Student: Which surface of the target, a CHY-type domain-containing protein, does this 83-residue minibinder cover?

The target's sequence is: MKSVHGVPVYGVDLDAETRCAHYDSDRDVVALRFGCCDSYYACHACHEAVTDHEAQVWPRSRFDEAAVLCGVCGATLTPEAYFDAANRCPACDAAFNPGCRAHRDRYFETE

The starting binder is: SEEEREAMREYYLERLEEIKEEAEAMIERNAKKAKKGKAARRLRRELRRLRRRARRIIRRLLRRGLFPGYDEADLEGMVFPGP

Co-folded model of the target and the binder:
Amino acid sequence: MKSVHGVPVYGVDLDAETRCAHYDSDRDVVALRFGCCDSYYACHACHEAVTDHEAQVWPRSRFDEAAVLCGVCGATLTPEAYFDAANRCPACDAAFNPGCRAHRDRYFETE
Amino acid sequence: SEEEREAMREYYLERLEEIKEEAEAMIERNAKKAKKGKAARRLRRELRRLRRRARRIIRRLLRRGLFPGYDEADLEGMVFPGP
Repeated sequence: MKSVHGVPVYGVDLDAETRCAHYDSDRDVVALRFGCCDSYYACHACHEAVTDHEAQVWPRSRFDEAAVLCGVCGATLTPEAYFDAANRCPACDAAFNPGCRAHRDRYFETE
Repeated sequence: SEEEREAMREYYLERLEEIKEEAEAMIERNAKKAKKGKAARRLRRELRRLRRRARRIIRRLLRRGLFPGYDEADLEGMVFPGP
């Protein structure tokens, strides 16, 4: 566990902006909240590595809650705010990895 | 020729897809095994090696004008696996 702007984040070899052993590019600065344990992880592989349960995506019934953390500034975003942000943090303008947004079904219940 | 340029573009994009698939498979194979310490650092090193290969190909695409309108960071984010 690493505290990132006061938010607990779990994963493997985390840095201060939520990069991990699996994804450590300059733009890999988001953490995702999982429906199974209500906690932020740096990526899907981090969740698999550090837990003993199967991942459950963030459910549509909770889309009114924040489920994405910007590791650069600590802003938390709802899934829709994240998808509408065009791969940039709406609070601090940090660039996000578009590959993460492209994998929405890894992290969020779709349809 | 335009035909030769399109063939070269397709060749490089296919090489990038191969690197993407290799990186994704490596992450999946090692998710339960590389939890901390030396194994996690080795995984990070191997993924960085794949990313460097991808960057070299991306630079060739851009230098040859085969993907206009994009910079290296944007292309890397589009073609190398993300979270």

Tutor: It covers a patch made largely of loops, with acidic and aromatic side chains, and parts of nearby helices. Every structure and binding outcome here is computed, not measured. Each round adds a mutation to the parent, the best binder so far.

Student: What does K32N do to the strength of the complex?

Tutor: It is predicted to weaken it, so K32 stays. This lysine in the binder's first helix rests against target E48 and hydrogen-bonds to the backbone of E48 and T51. Asparagine only grazes E48, probably being too short to make those bonds.

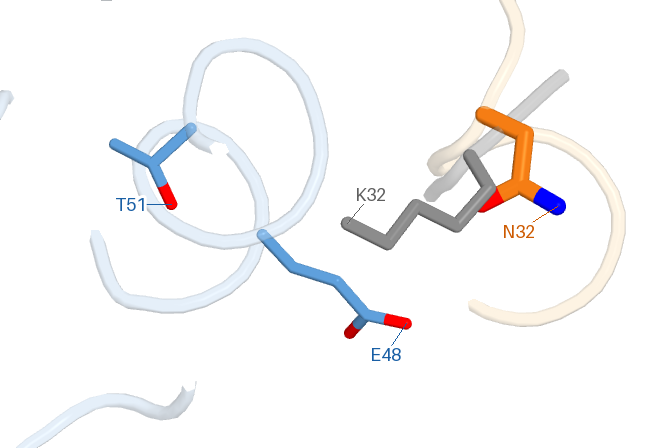
K32N is shown with the old side chain gray, the new one orange, and target E48 and T51 blue. Dashes in these pictures mark polar contacts in a single prediction; the text follows the consensus of the predictions, so the two can differ.

Student: Identify the impact of R15E on binding strength.

Tutor: Predicted strength increases, and this becomes the parent. Neither residue at this first-helix position holds a target contact, so contacts don't explain the gain.

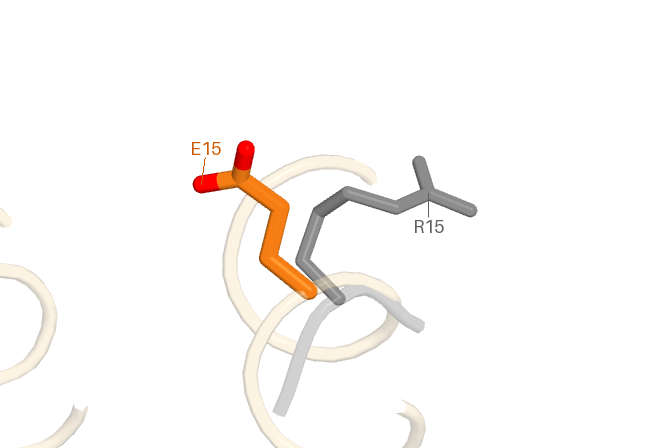
R15E is shown with no target residue near enough to draw.

Student: Is D74E an improvement on the parent?

Tutor: Yes, a predicted improvement, and it is carried forward. In the binder's third helix, aspartate forms a salt bridge with target R27, whereas glutamate just brushes target P98. In the binder's tail, F80 gains a backbone hydrogen bond to target N97 and P81 settles against target G99 and H103, although P83 loses its bond to H103. The reseated tail may outweigh the lost salt bridge.

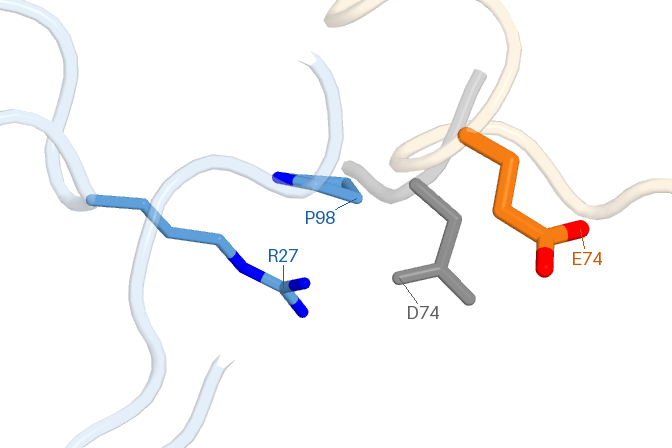
D74E is shown with target R27 and P98.

Student: Characterise the effect of P68E on binding.

Tutor: Neutral: modelled binding is about the same, and the parent stays. This binder loop position has no lasting contact with the target before or after.

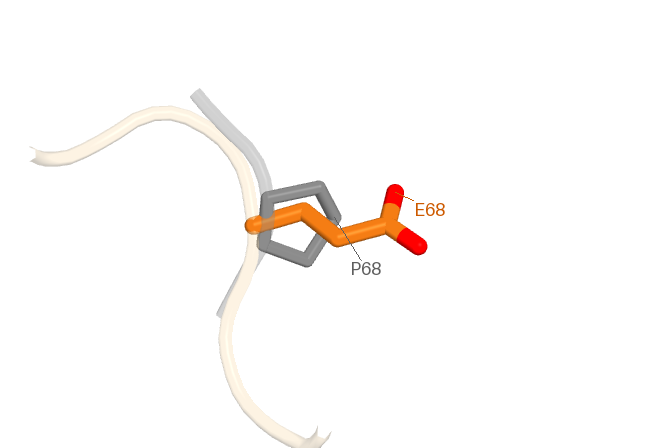
P68E is shown with no target residue near enough to draw.

Student: True or false: G77L binds less tightly than the parent.

Tutor: True, as predicted, so glycine remains. At this third-helix position it skims target N97 and G99, while leucine lies against target R27 and P98. Some hydrogen bonds appear elsewhere, but binder F80 loses its bond to N97 and binder P81 its packing against G99 and H103. The added bulk seems to shift the tail.

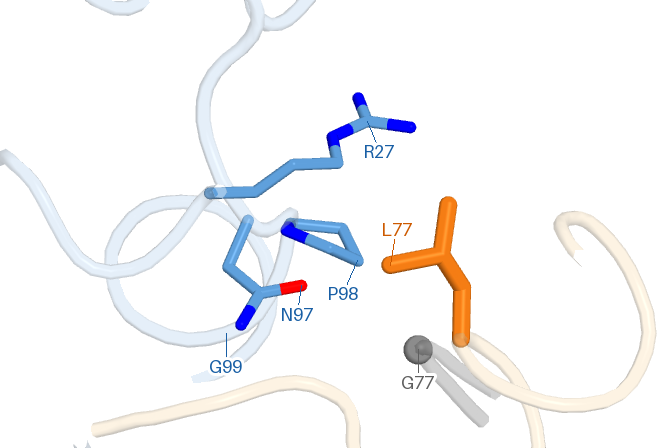
G77L is shown with target R27, N97, P98 and G99.

Student: What does G82D do to the strength of the complex?

Tutor: It greatly weakens the predicted complex and is dropped. The tail's G82 hydrogen-bonds through its backbone to target H103. With aspartate, the binder cannot be placed reliably, so there are no new contacts to read. Crowding, or repulsion from target D28, is a plausible cause.

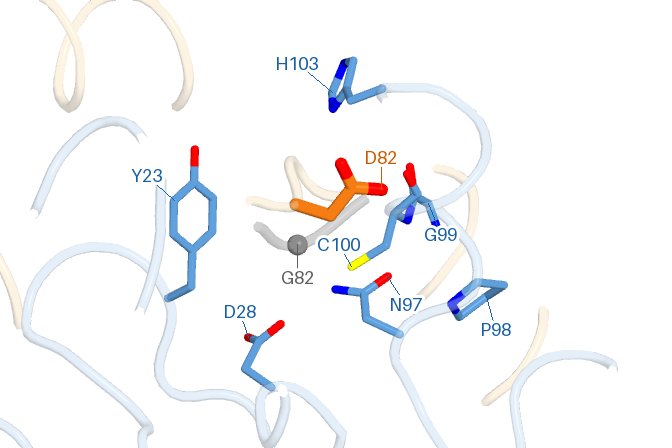
G82D is shown with target residues including Y23, D28, N97 and H103.

Student: Identify the impact of A40K on binding strength.

Tutor: Computed strength falls sharply, so alanine stays. From the binder's second helix it lightly touches target V12, D13 and A21. The lysine variant has no dependable binding arrangement. A positive charge might seem to suit D13, but perhaps a long side chain has no room here.

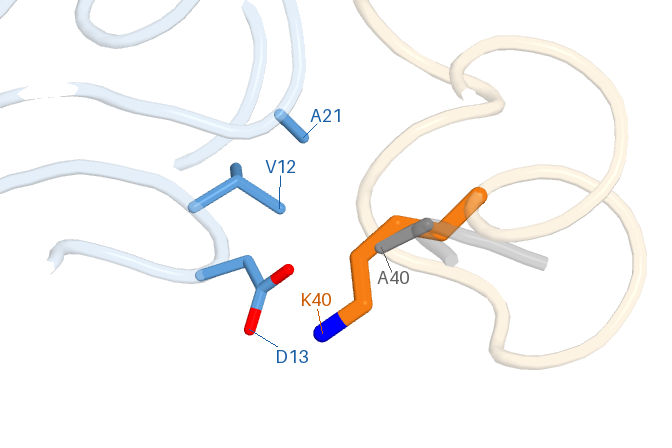
A40K is shown with target V12, D13 and A21.

Student: Is L43M predicted to improve on the parent?

Tutor: No, it is roughly equal and is not kept. This second-helix leucine grazes target A21 and H22, and methionine sits more fully against both. Binder A34 and K36 gain packing on target A49 and V12 respectively, while binder K32 loses its packing on target E48. More contact need not mean a better design.

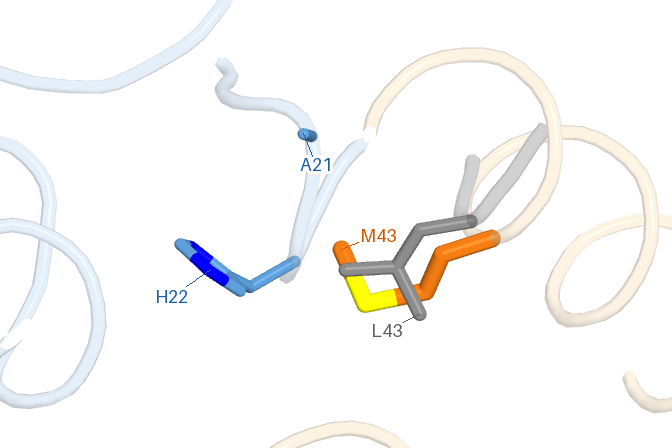
L43M is shown with target A21 and H22.

Student: Characterise the effect of N30G.

Tutor: Favourable: predicted binding improves, giving a new parent. Neither residue at this first-helix position steadily touches the target. Nearby, binder K32 trades packing against target E48 for a salt bridge, while binder R44 loses a hydrogen bond to the backbone of target C20. Glycine may let the helix adjust, which would make the benefit indirect.

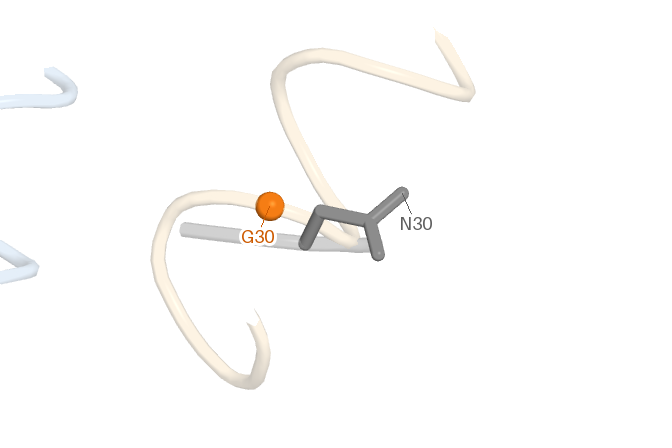
N30G is shown with no target residue near enough to draw.

Student: True or false: R51L binds less tightly than the parent.

Tutor: True, far less tightly in the prediction, so arginine stays. In the parent's second helix, R51 hydrogen-bonds to the backbone of target H22 and leans on target D24. Leucine, whose side chain cannot hydrogen-bond, keeps neither contact. The binder's K32 salt bridge also goes and its tail rearranges, suggesting that R51 helps position the whole binder.

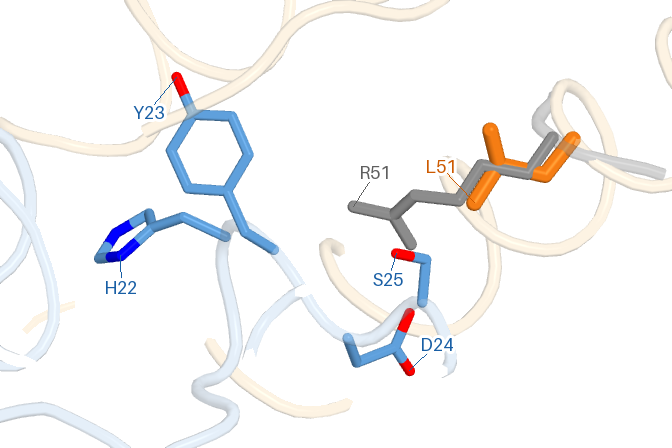
R51L is shown with target H22, Y23, D24 and S25.

Student: What does L47F do to the strength of the complex?

Tutor: It is expected to weaken it greatly and is discarded. Both residues pack from the second helix against target H22, and binder K32 loses its salt bridge. The larger ring might displace the binder, but the contacts hardly explain so large a drop.

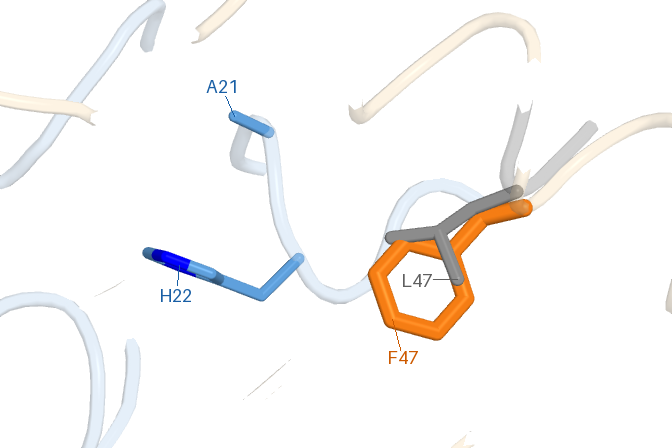
L47F is shown with target A21 and H22.

Student: Identify the impact of E2R on binding strength.

Tutor: Predicted strength is essentially unaffected, and the parent stands. At the start of the first helix, neither side chain engages the target.

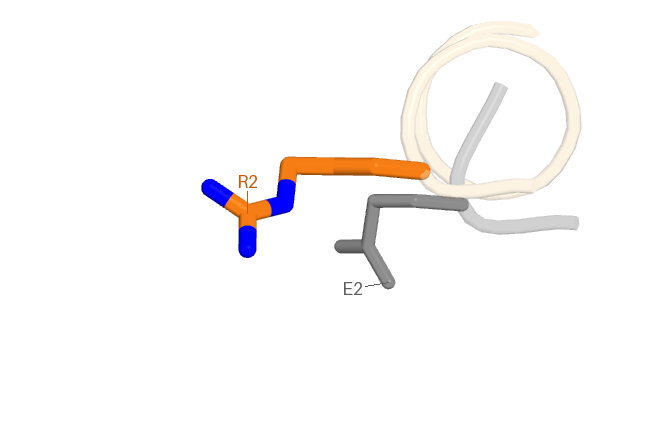
E2R is shown with no target residue near enough to draw.

Student: Is G82E an improvement on the parent?

Tutor: No, it is predicted to be a large step backward, and glycine stays. In place of glycine's bond to target H103, glutamate makes a backbone hydrogen bond with target C100 and presses against Y23, D28 and N97, bringing its negative charge close to that of D28. Binder P81 loses its own bond to C100, and binder P83 leaves D28 and meets target Y107. Both acidic replacements fare badly, so charge, bulk or lost backbone flexibility could be responsible.

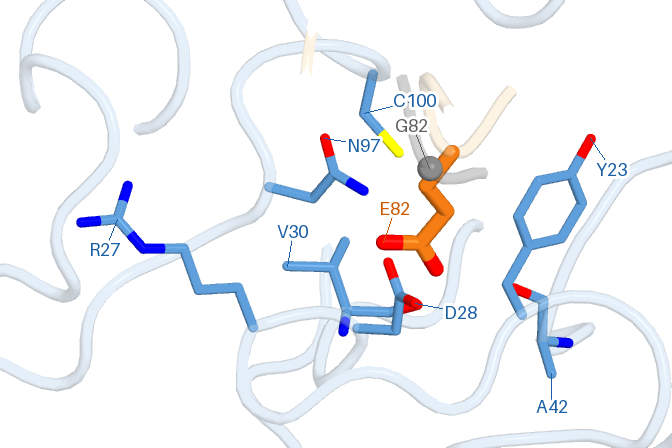
G82E is shown with target residues including Y23, D28, N97 and C100.

Student: Characterise the effect of K35F.

Tutor: Strongly unfavourable: modelled binding suffers, so lysine remains. From a binder loop, K35 lies against target A49, whereas phenylalanine merely brushes target V12. Despite new contacts elsewhere, the binder loses the K32 salt bridge and some tail contacts. A rigid ring may fit this edge less well than a flexible, charged chain.

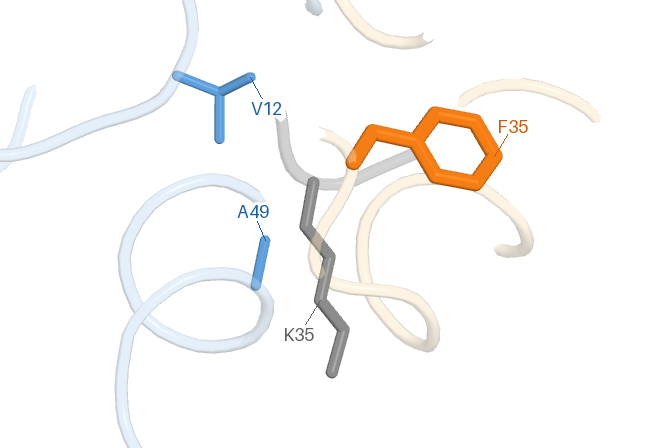
K35F is shown with target V12 and A49.

Student: True or false: F80Q binds less tightly than the parent.

Tutor: True, according to the prediction, and F80 is retained. Its backbone hydrogen-bonds to target N97, while glutamine packs against N97 and bonds to target S25. Binder G82 and P83 gain contacts, but binder P81 loses its hold on target G99, C100 and H103. The new polar contact may draw the tail out of position.

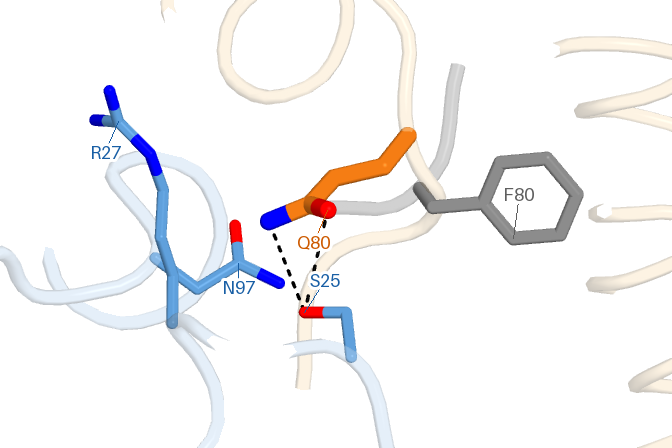
F80Q is shown with target S25, R27 and N97.

Student: What does R51K do to the strength of the complex?

Tutor: It weakens the computed complex and is set aside. Lysine forms a salt bridge with target D24 and a hydrogen bond to S25, but lacks arginine's bond to the target's H22 backbone. Leucine lacks it too, so that bond probably matters, with lysine's polar contacts perhaps softening the loss.

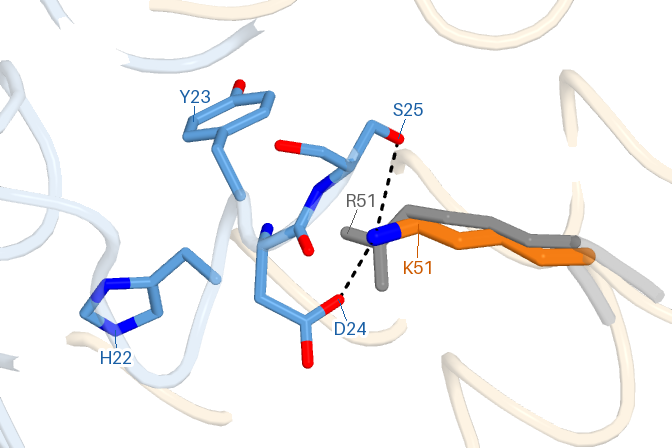
R51K is shown with target H22, Y23, D24 and S25.

Student: Identify the impact of I27E on binding strength.

Tutor: Predicted strength decreases steeply, so isoleucine stays. From the first helix it covers target H22 and Y23. Glutamate still packs against Y23 and hydrogen-bonds to it, but gives up H22, and binder K32 loses its salt bridge. These rings likely prefer a nonpolar neighbour to a partly buried charge.

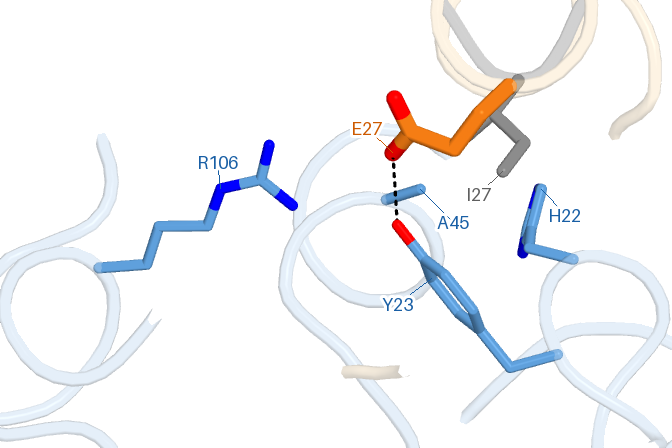
I27E is shown with target H22, Y23, A45 and R106.

Student: Which design is best overall?

Tutor: The one carrying R15E, D74E and N30G. It is predicted to bind far better than the start, with a confidently modelled interface. None of these three residues is a main contact, so their benefits appear indirect.

Its sequence is: SEEEREAMREYYLEELEEIKEEAEAMIERGAKKAKKGKAARRLRRELRRLRRRARRIIRRLLRRGLFPGYDEAELEGMVFPGP

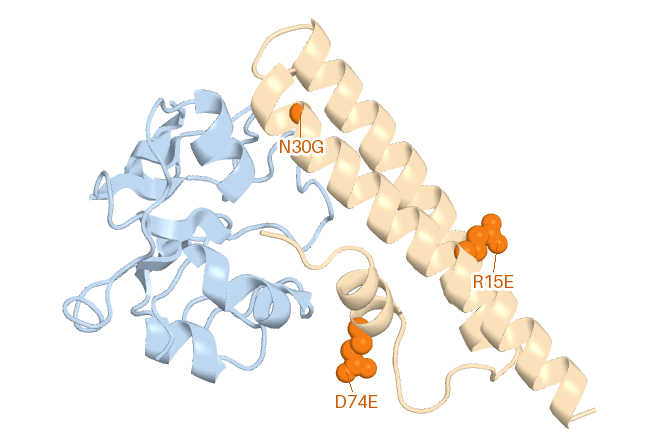
The final complex is shown with the target pale blue, the binder pale orange, and side chains that differ from the start as orange spheres.

Student: What does this target want from a binder?

Tutor: The predictions favor aliphatic side chains at binder I27, against target H22 and Y23, and at binder L47, against H22. Beside them, binder R44 forms salt bridges with target D13, D15 and D24, and binder R48 with D24, though no round varies either. At binder position 51 they favor arginine, which reaches the target's H22 backbone. Binder K32 and K35 supply flexible lysines against target E48 and A49, with the small binder A31 packed alongside.

They also favor keeping the binder's tail, F80, P81, G82 and P83. Its backbone bonds to target N97, C100 and H103, and its last proline nestles against target Y23, D28, L32 and C43.

On the binder, the predictions argue against acids at 27 and 82, aromatic rings at 35 and 47, a shorter side chain at 32, glutamine at 80, and bulky replacements for A40 and G77.